Side chains at a nanobody interface with ketohydroxyglutarate aldolase

The target is ketohydroxyglutarate aldolase from Cyanophyceae, possibly a single domain of it: MANVQVTVSVADDHLDRLLEVAEDLQEHGMKIDQVMDQVGIVTGSCPSGDLPALRRVPGVEHVESAQTFHLSPPHSKIQ

The binder is a nanobody, starting as: EVQLVESGGGLVQAGGSLRLSCAASGFLVAVASMGWYRQAPGKQRVVVASIDVFGTTDYPDSVKGRFTISRDNAKNTVYLQMNSLKPEDTAVYYCAKYLRKTRTPDHWGQGTQVTVSS

This is the structural model for those sequences.
């Protein structure tokens, strides 16, 4: 339902074609912010329901996700 | 949402040059395969240039050597440089984004008219 921030690592044997892996990720629902070709990392966001599809993209080694942090109204915290 | 906005069309004399621009939003051209198509009156829309994520380009023989596709990833923009224009190049020119799996266009711009007079 909500978008989550994702960090995708690309397997060593696909680093020479990193941009094809990134193109596939974009087509599977990832909104890409950055392709870090020197470290084989693609960052961005996707709907949380699309995470399994990203993991199945050929060349993907890991997909790590983080919840988007929501700042609560400050009324609940008094110090 | 994906949007493609073409510009740079106009009237030019035969032998002249034009550069078309395609400003993209909603995706990164750096990680997409892009193309230029044209459609003359009464004819089907046909490809005149393509570029993949690695920068590999392809052109039909009718425009090879005269047309060049390129992109500026910082501006998220794709270009078509058209040189040595002929009256038969007269058409509406469209920018397209491909789906990699099917290698077919899934998004188009509105088109820009190019008219080449003799």
């Amino acid at each position: 339902m909500a978008n989550v921030q994702v960090t995708v690592s690309v397997a060593d044997d696909h680093l020479d074609r990193l941009l094809e892996v990134a193109e596939d990720l974009q087509e599977h629902g990832m909104k890409i912010d950055q392709v870090m070709d020197q470290v084989g990392i693609v960052t961005g966001s996707c709907p949380s329901g699309d995470l399994p599809a990203l993991r199945r993209v050929p060349g993907v080694e890991h997909v790590e996700s983080a919840q988007t942090f929501h700042l609560s109204p400050p009324h609940s915290k008094i110090q | 949402e994906v949007q493609l906005v073409e510009s740079g069309g106009g009237l030019v004399q035969a032998g002249g040059s034009l550069r078309l621009s395609c400003a993209a939003s909603g995706f990164l051209v750096a990680v997409a395969s892009m193309g230029w198509y044209r459609q003359a009156p009464g004819k089907q829309r046909v490809v005149v240039a393509s570029i993949d994520v690695f920068g590999t380009t392809d052109y039909p023989d009718s425009v090879k050597g005269r047309f060049t596709i390129s992109r500026d990833n910082a501006k998220n923009t794709v270009y078509l440089q058209m040189n040595s224009l002929k009256p038969e190049d007269t058409a509406v020119y469209y920018c397209a984004k491909y789906l990699r799996k099917t290698r077919t266009p899934d998004h188009w711009g509105q088109g820009t008219q190019v008219t080449v007079s003799s």

The site is mostly helical. On the target, acidic E20, E23, D24 and E27 lie alongside polar Q26 and nonpolar L19 and A22, while strand residues I32 and V35 add more nonpolar surface. All three binding loops of the nanobody, CDR1 to CDR3, meet this site.

Every structure and every change in binding here is a computational prediction, unchecked by experiment. Numbering is sequential along each chain, not by an antibody scheme, and residues are the binder's unless labelled as the target's. Each variant is compared with the parent sequence, the best design so far.

Problem 1. A32 in CDR1 grazes target E23 and Q26, and V53 in CDR2 rests against target L19 and E23. What do A32->N and V53->Y do together?

Solution. The variant is predicted to bind much worse, with no reliable placement on the target. Both side chains grow, so crowding is plausible, but neither can be singled out.

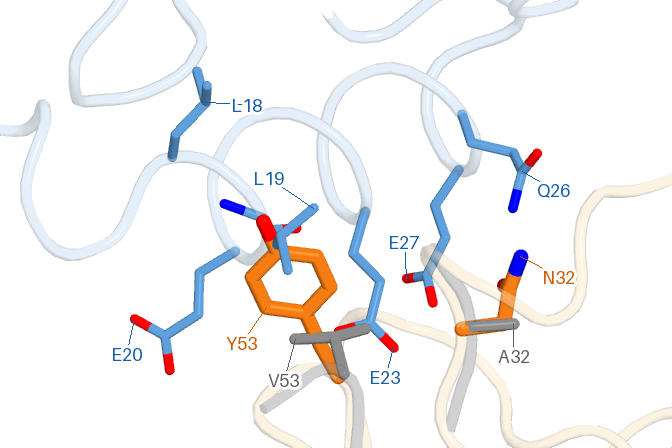
A32->N and V53->Y overlaid on the parent pose, with old side chains gray, new ones orange, and target residues, including L19, E23 and Q26, blue. Each close-up shows one of several predicted models, with close polar atoms joined by dashes; the description keeps to bonds found in a majority of the models.

Problem 2. V31 in CDR1 touches target A22, and its backbone hydrogen-bonds to target Q26. How does V31->F fare?

Solution. It is predicted to bind better and becomes the parent sequence. F31 keeps both contacts and adds target L19, I32 and V35, probably filling a nonpolar patch that valine cannot span. L28 leaves target I32, while K97 gains a salt bridge to target E27.

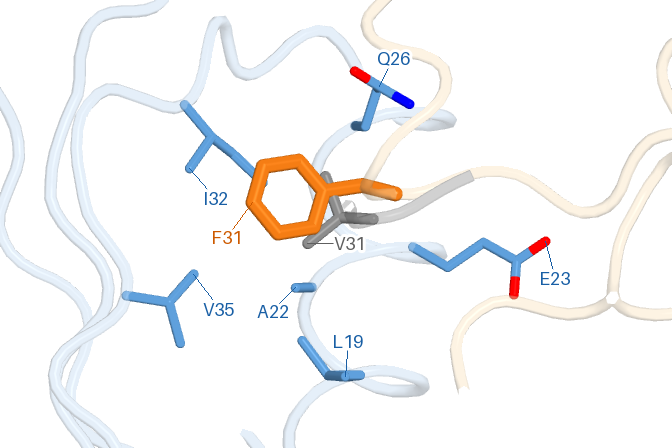
V31->F beside target L19, A22, I32 and V35.

Problem 3. V53 lies against target L19 and E23. What follows from V53->L?

Solution. Predicted binding is much worse, and no dependable pose emerges. Leucine is also nonpolar, so its extra length or different branching is the likely difficulty.

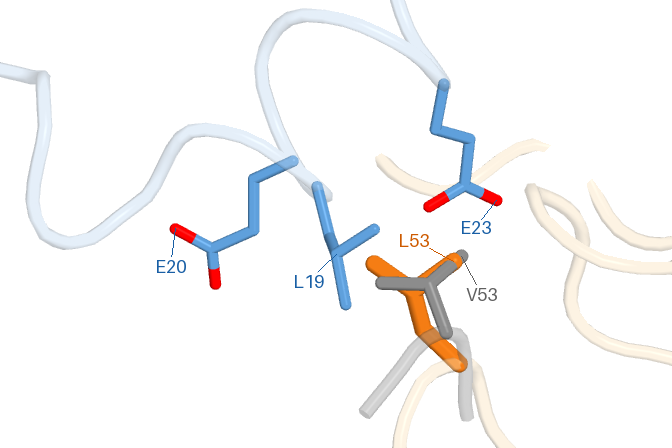
V53->L beside target L19, E20 and E23.

Problem 4. F31 covers target L19, A22, I32 and V35. What does F31->Y change?

Solution. The variant is predicted to bind about as well, and F31 stays. Tyrosine makes the same contacts, suggesting that the ring does the work and the hydroxyl adds little.

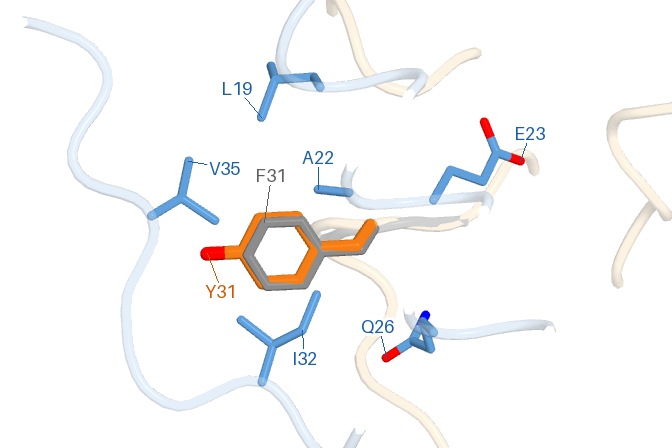
F31->Y beside target L19, A22, I32 and V35.

Problem 5. S33 in CDR1 hydrogen-bonds to target E23 through backbone and side chain, and K97 in CDR3 pairs with target E27. What of S33->T with K97->H?

Solution. This pair is predicted to bind much better, and both substitutions are kept. T33 retains both bonds, while H97 only brushes target E27. L99 and the K101 backbone now reach that glutamate, and R100 gains a salt bridge to target E23. CDR3 may settle more favorably, though neither substitution is tested alone.

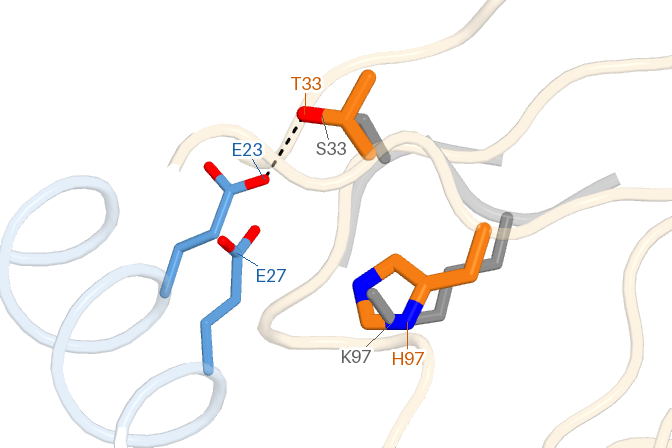
S33->T and K97->H beside target E23 and E27.

Problem 6. T33 holds target E23 with two hydrogen bonds. How does T33->N compare?

Solution. It is predicted to bind much worse. N33 keeps only the backbone bond, the R100 salt bridge to target E23 goes, and K101 releases target E27. A short hydroxyl side chain seems to fit where a longer amide cannot.

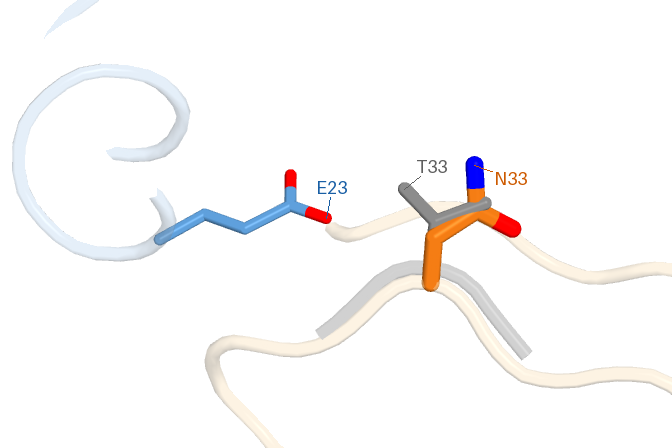
T33->N beside target E23.

Problem 7. F54 in CDR2 lies on target R17, L19 and E20, and Y98 in CDR3 skims target E23 and E27. What happens with F54->R and Y98->L?

Solution. Predicted binding is better, and both enter the parent sequence. R54 touches target L19, forms a salt bridge with target E20 and hydrogen-bonds to the backbone of target D16. L98 remains peripheral. H97 replaces L99 against target E27, and R100 loses its salt bridges to target E20 and E23. Arginine plausibly suits this acidic edge, but the gain belongs to the pair.

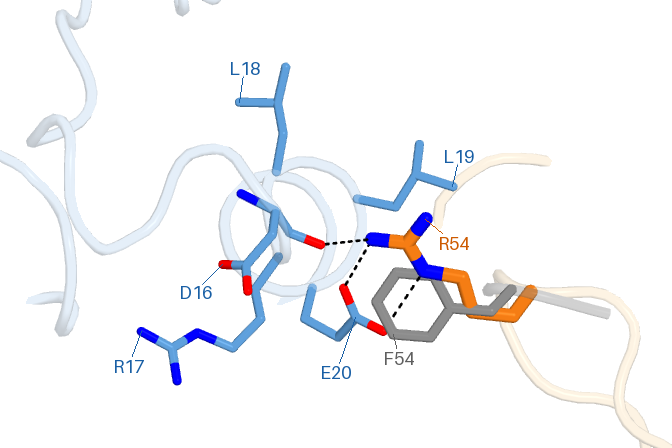
F54->R beside target D16, R17, L19 and E20.

Problem 8. A32 has only glancing contact with target E23 and Q26. What does A32->L do?

Solution. The variant is predicted to bind much worse and cannot be placed with confidence. Light contact need not mean spare room, and this position may require a small residue.

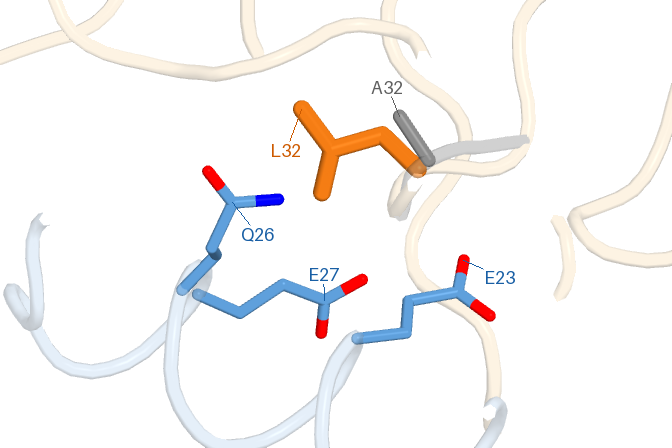
A32->L beside target E23, Q26 and E27.

Problem 9. V53 meets target L19, E20 and E23, and H97 leans on target E27. How do V53->I and H97->A fare?

Solution. Together they are predicted to bind much worse, leaving no trustworthy pose. Isoleucine may crowd the helix, alanine may forfeit a useful contact, or both.

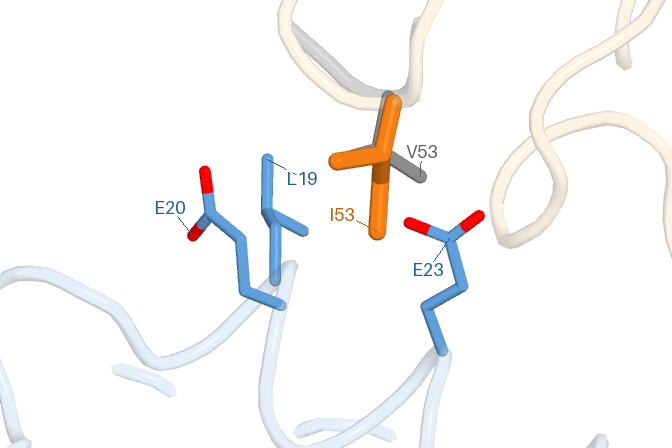
V53->I overlaid on the parent pose beside target L19, E20 and E23.

Problem 10. F31 spans the target's nonpolar patch, and H97 touches target E27. What if F31->V and H97->K restore the starting residues?

Solution. The result is predicted to bind worse. V31 loses target L19, I32 and V35, and K97 scarcely reaches target E27. Losing the ring probably matters, as variant 2 suggests, although K97 may contribute.

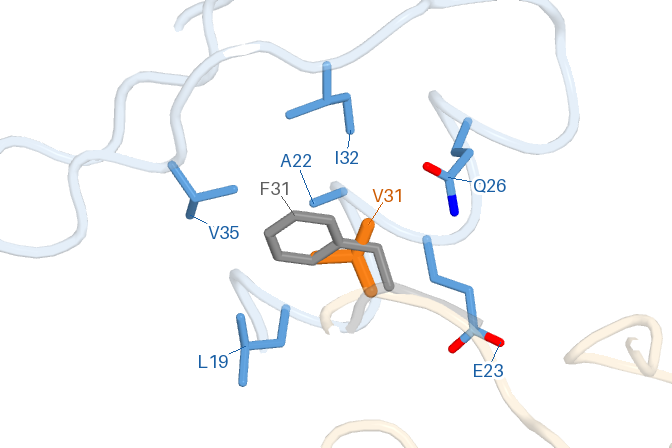
F31->V beside target L19, A22, I32 and V35.

Problem 11. R100 in CDR3 lies along target E20 and E23, with a salt bridge to target D24 and a backbone hydrogen bond to target E27. What comes of R100->F?

Solution. Binding is predicted to be much worse, and the pose is uncertain. An uncharged ring presumably cannot replace a flexible, positive side chain among these carboxylates.

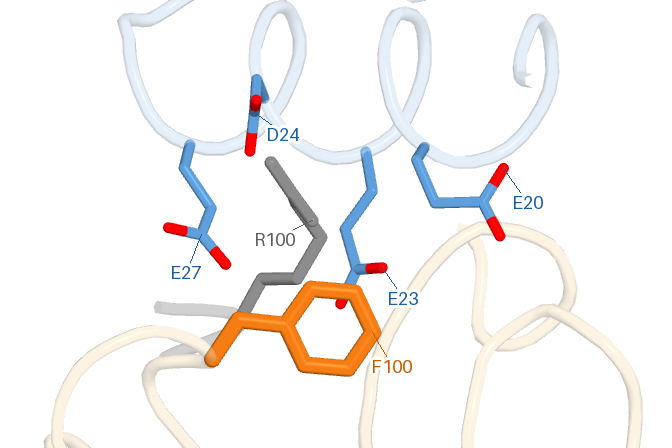
R100->F overlaid on the parent pose beside target E20, E23, D24 and E27.

Problem 12. F31 sits on the target's nonpolar patch, and V53 on target L19, E20 and E23. What about F31->L with V53->N?

Solution. This variant is predicted to bind much worse. N53 hydrogen-bonds to target E23 and the backbone of target L19, but L31 and R54 do not pack against that leucine. New polar bonds may not repay lost packing and the cost of shedding water.

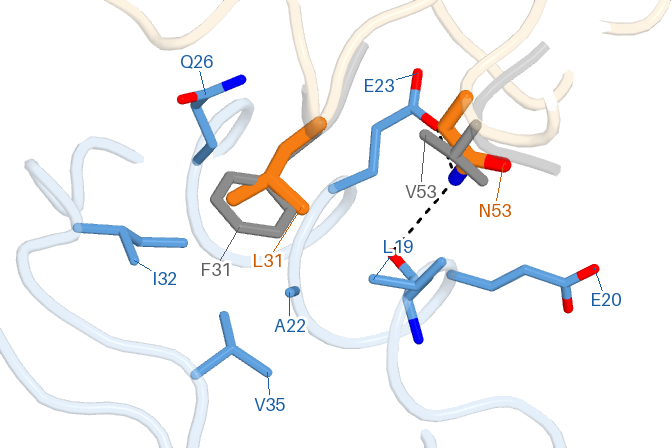
F31->L and V53->N beside target L19, A22, E23, I32 and V35.

Problem 13. R100 pairs with target D24 and touches target E20, E23 and E27. How does R100->H compare?

Solution. It is predicted to bind much worse. H100 loses target E20 and offers target D24 only a hydrogen bond, while F27, R54 and H97 also lose contacts. Shorter and mostly neutral, histidine likely lacks the necessary reach and charge.

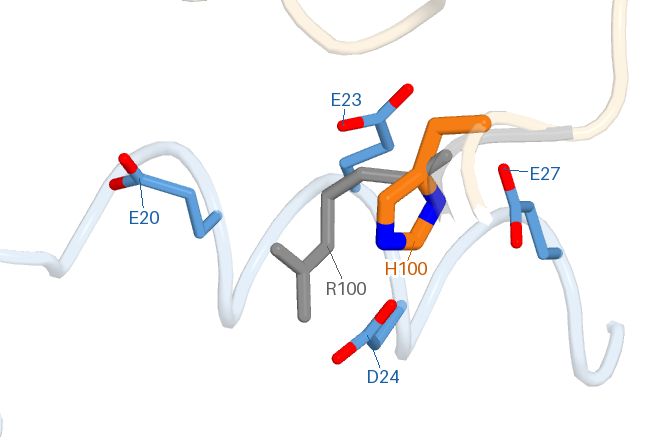
R100->H beside target E20, E23, D24 and E27.

Problem 14. V53 and R100 both contact target E20 and E23. What happens when V53->F accompanies R100->H?

Solution. Predicted binding is again much worse, now without a credible pose. R100->H is already costly alone, and a ring at 53 may add crowding.

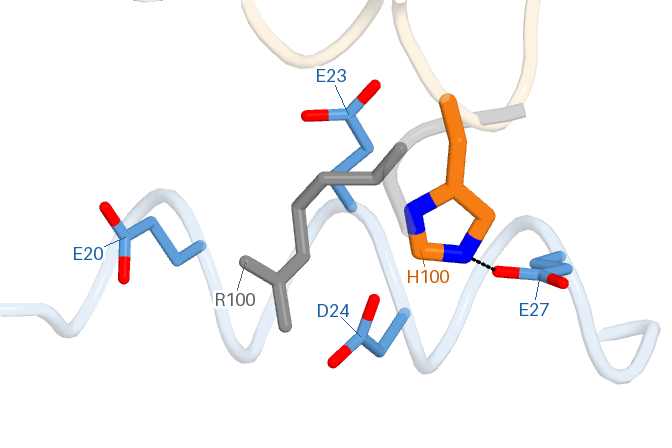
R100->H beside target E20, E23, D24 and E27.

Problem 15. F31 covers the target's nonpolar patch, and R54 pairs with target E20. What do F31->D and R54->Y do?

Solution. The design is predicted to bind much worse and finds no convincing placement. Aspartate probably suits neither the patch nor the acidic surroundings, and tyrosine cannot form a salt bridge.

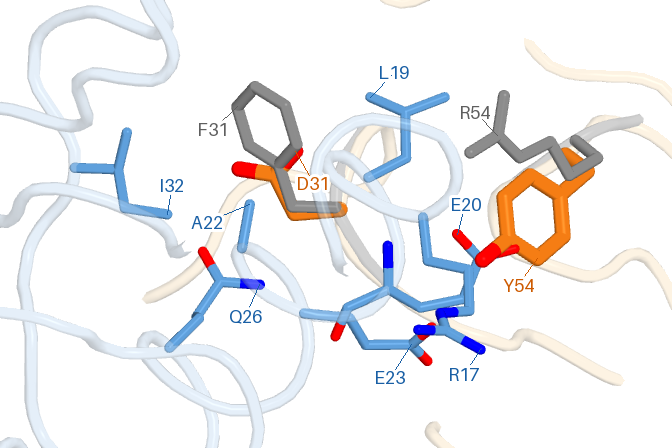
F31->D and R54->Y beside target R17, L19, E20, A22 and I32.

Problem 16. F31 contacts target L19, A22, I32 and V35, and H97 contacts target E27. How do F31->M and H97->Y fare?

Solution. Much worse binding is predicted. M31 keeps target L19 and V35 but misses the rest of the patch, and Y97 merely skims target Q26 and E27. Looser packing at either position could be responsible.

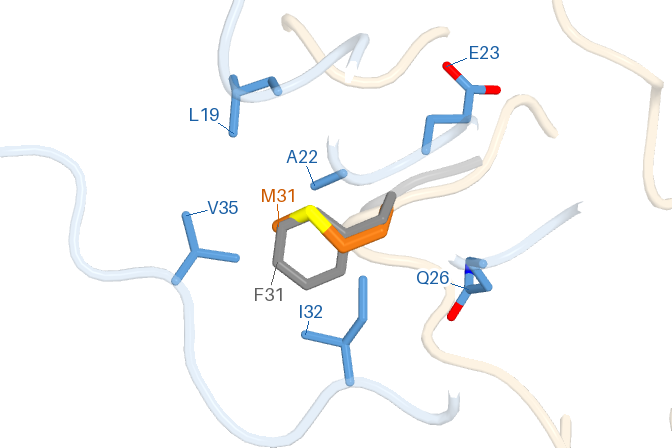
F31->M beside target L19, A22, I32 and V35.

Problem 17. F31 fills the target's nonpolar patch, while K101 in CDR3 grazes target D24 and P58. What follows from F31->A with K101->D?

Solution. The variant is predicted to bind much worse. Within the patch A31 reaches only target A22, and D101 makes no lasting contact. Lost packing and added negative charge near an acidic surface may both count.

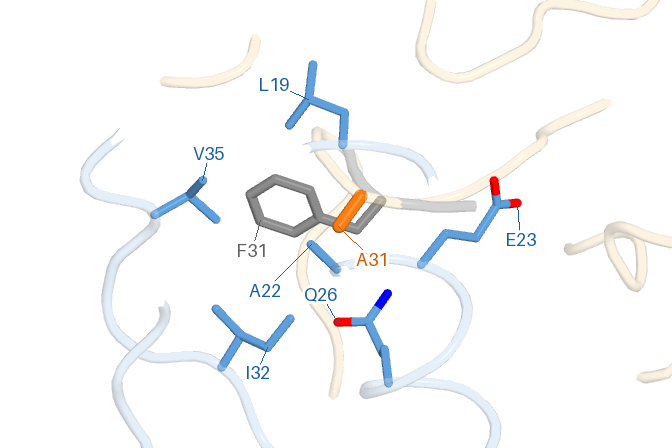
F31->A beside target L19, A22, I32 and V35.

The best design is variant 7, carrying V31->F, S33->T, F54->R, K97->H and Y98->L. It is predicted to bind much better than the start, with a confidently modelled interface: EVQLVESGGGLVQAGGSLRLSCAASGFLVAFATMGWYRQAPGKQRVVVASIDVRGTTDYPDSVKGRFTISRDNAKNTVYLQMNSLKPEDTAVYYCAHLLRKTRTPDHWGQGTQVTVSS

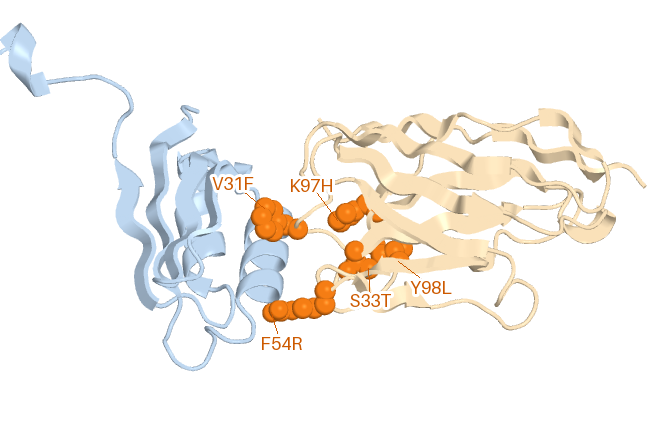
The final complex, with the target pale blue, the binder pale orange and side chains that differ from the start as orange spheres.

The predictions favor an aromatic ring at binder position 31, covering target L19, A22, I32 and V35, and a short hydroxyl side chain at 33, bonding to target E23. Along the acidic helix they favor arginine at 100, paired with target D24. R54 at target E20 and H97 at target E27 also fit, though each arrives with another substitution.

They also favor keeping A32 and V53 compact, since every variant replacing either is predicted to bind much worse. The changes to avoid are added bulk at those two positions, loss of the ring at 31 or the hydroxyl at 33, removal of the charge at 100, and probably new acidic residues facing this acidic site.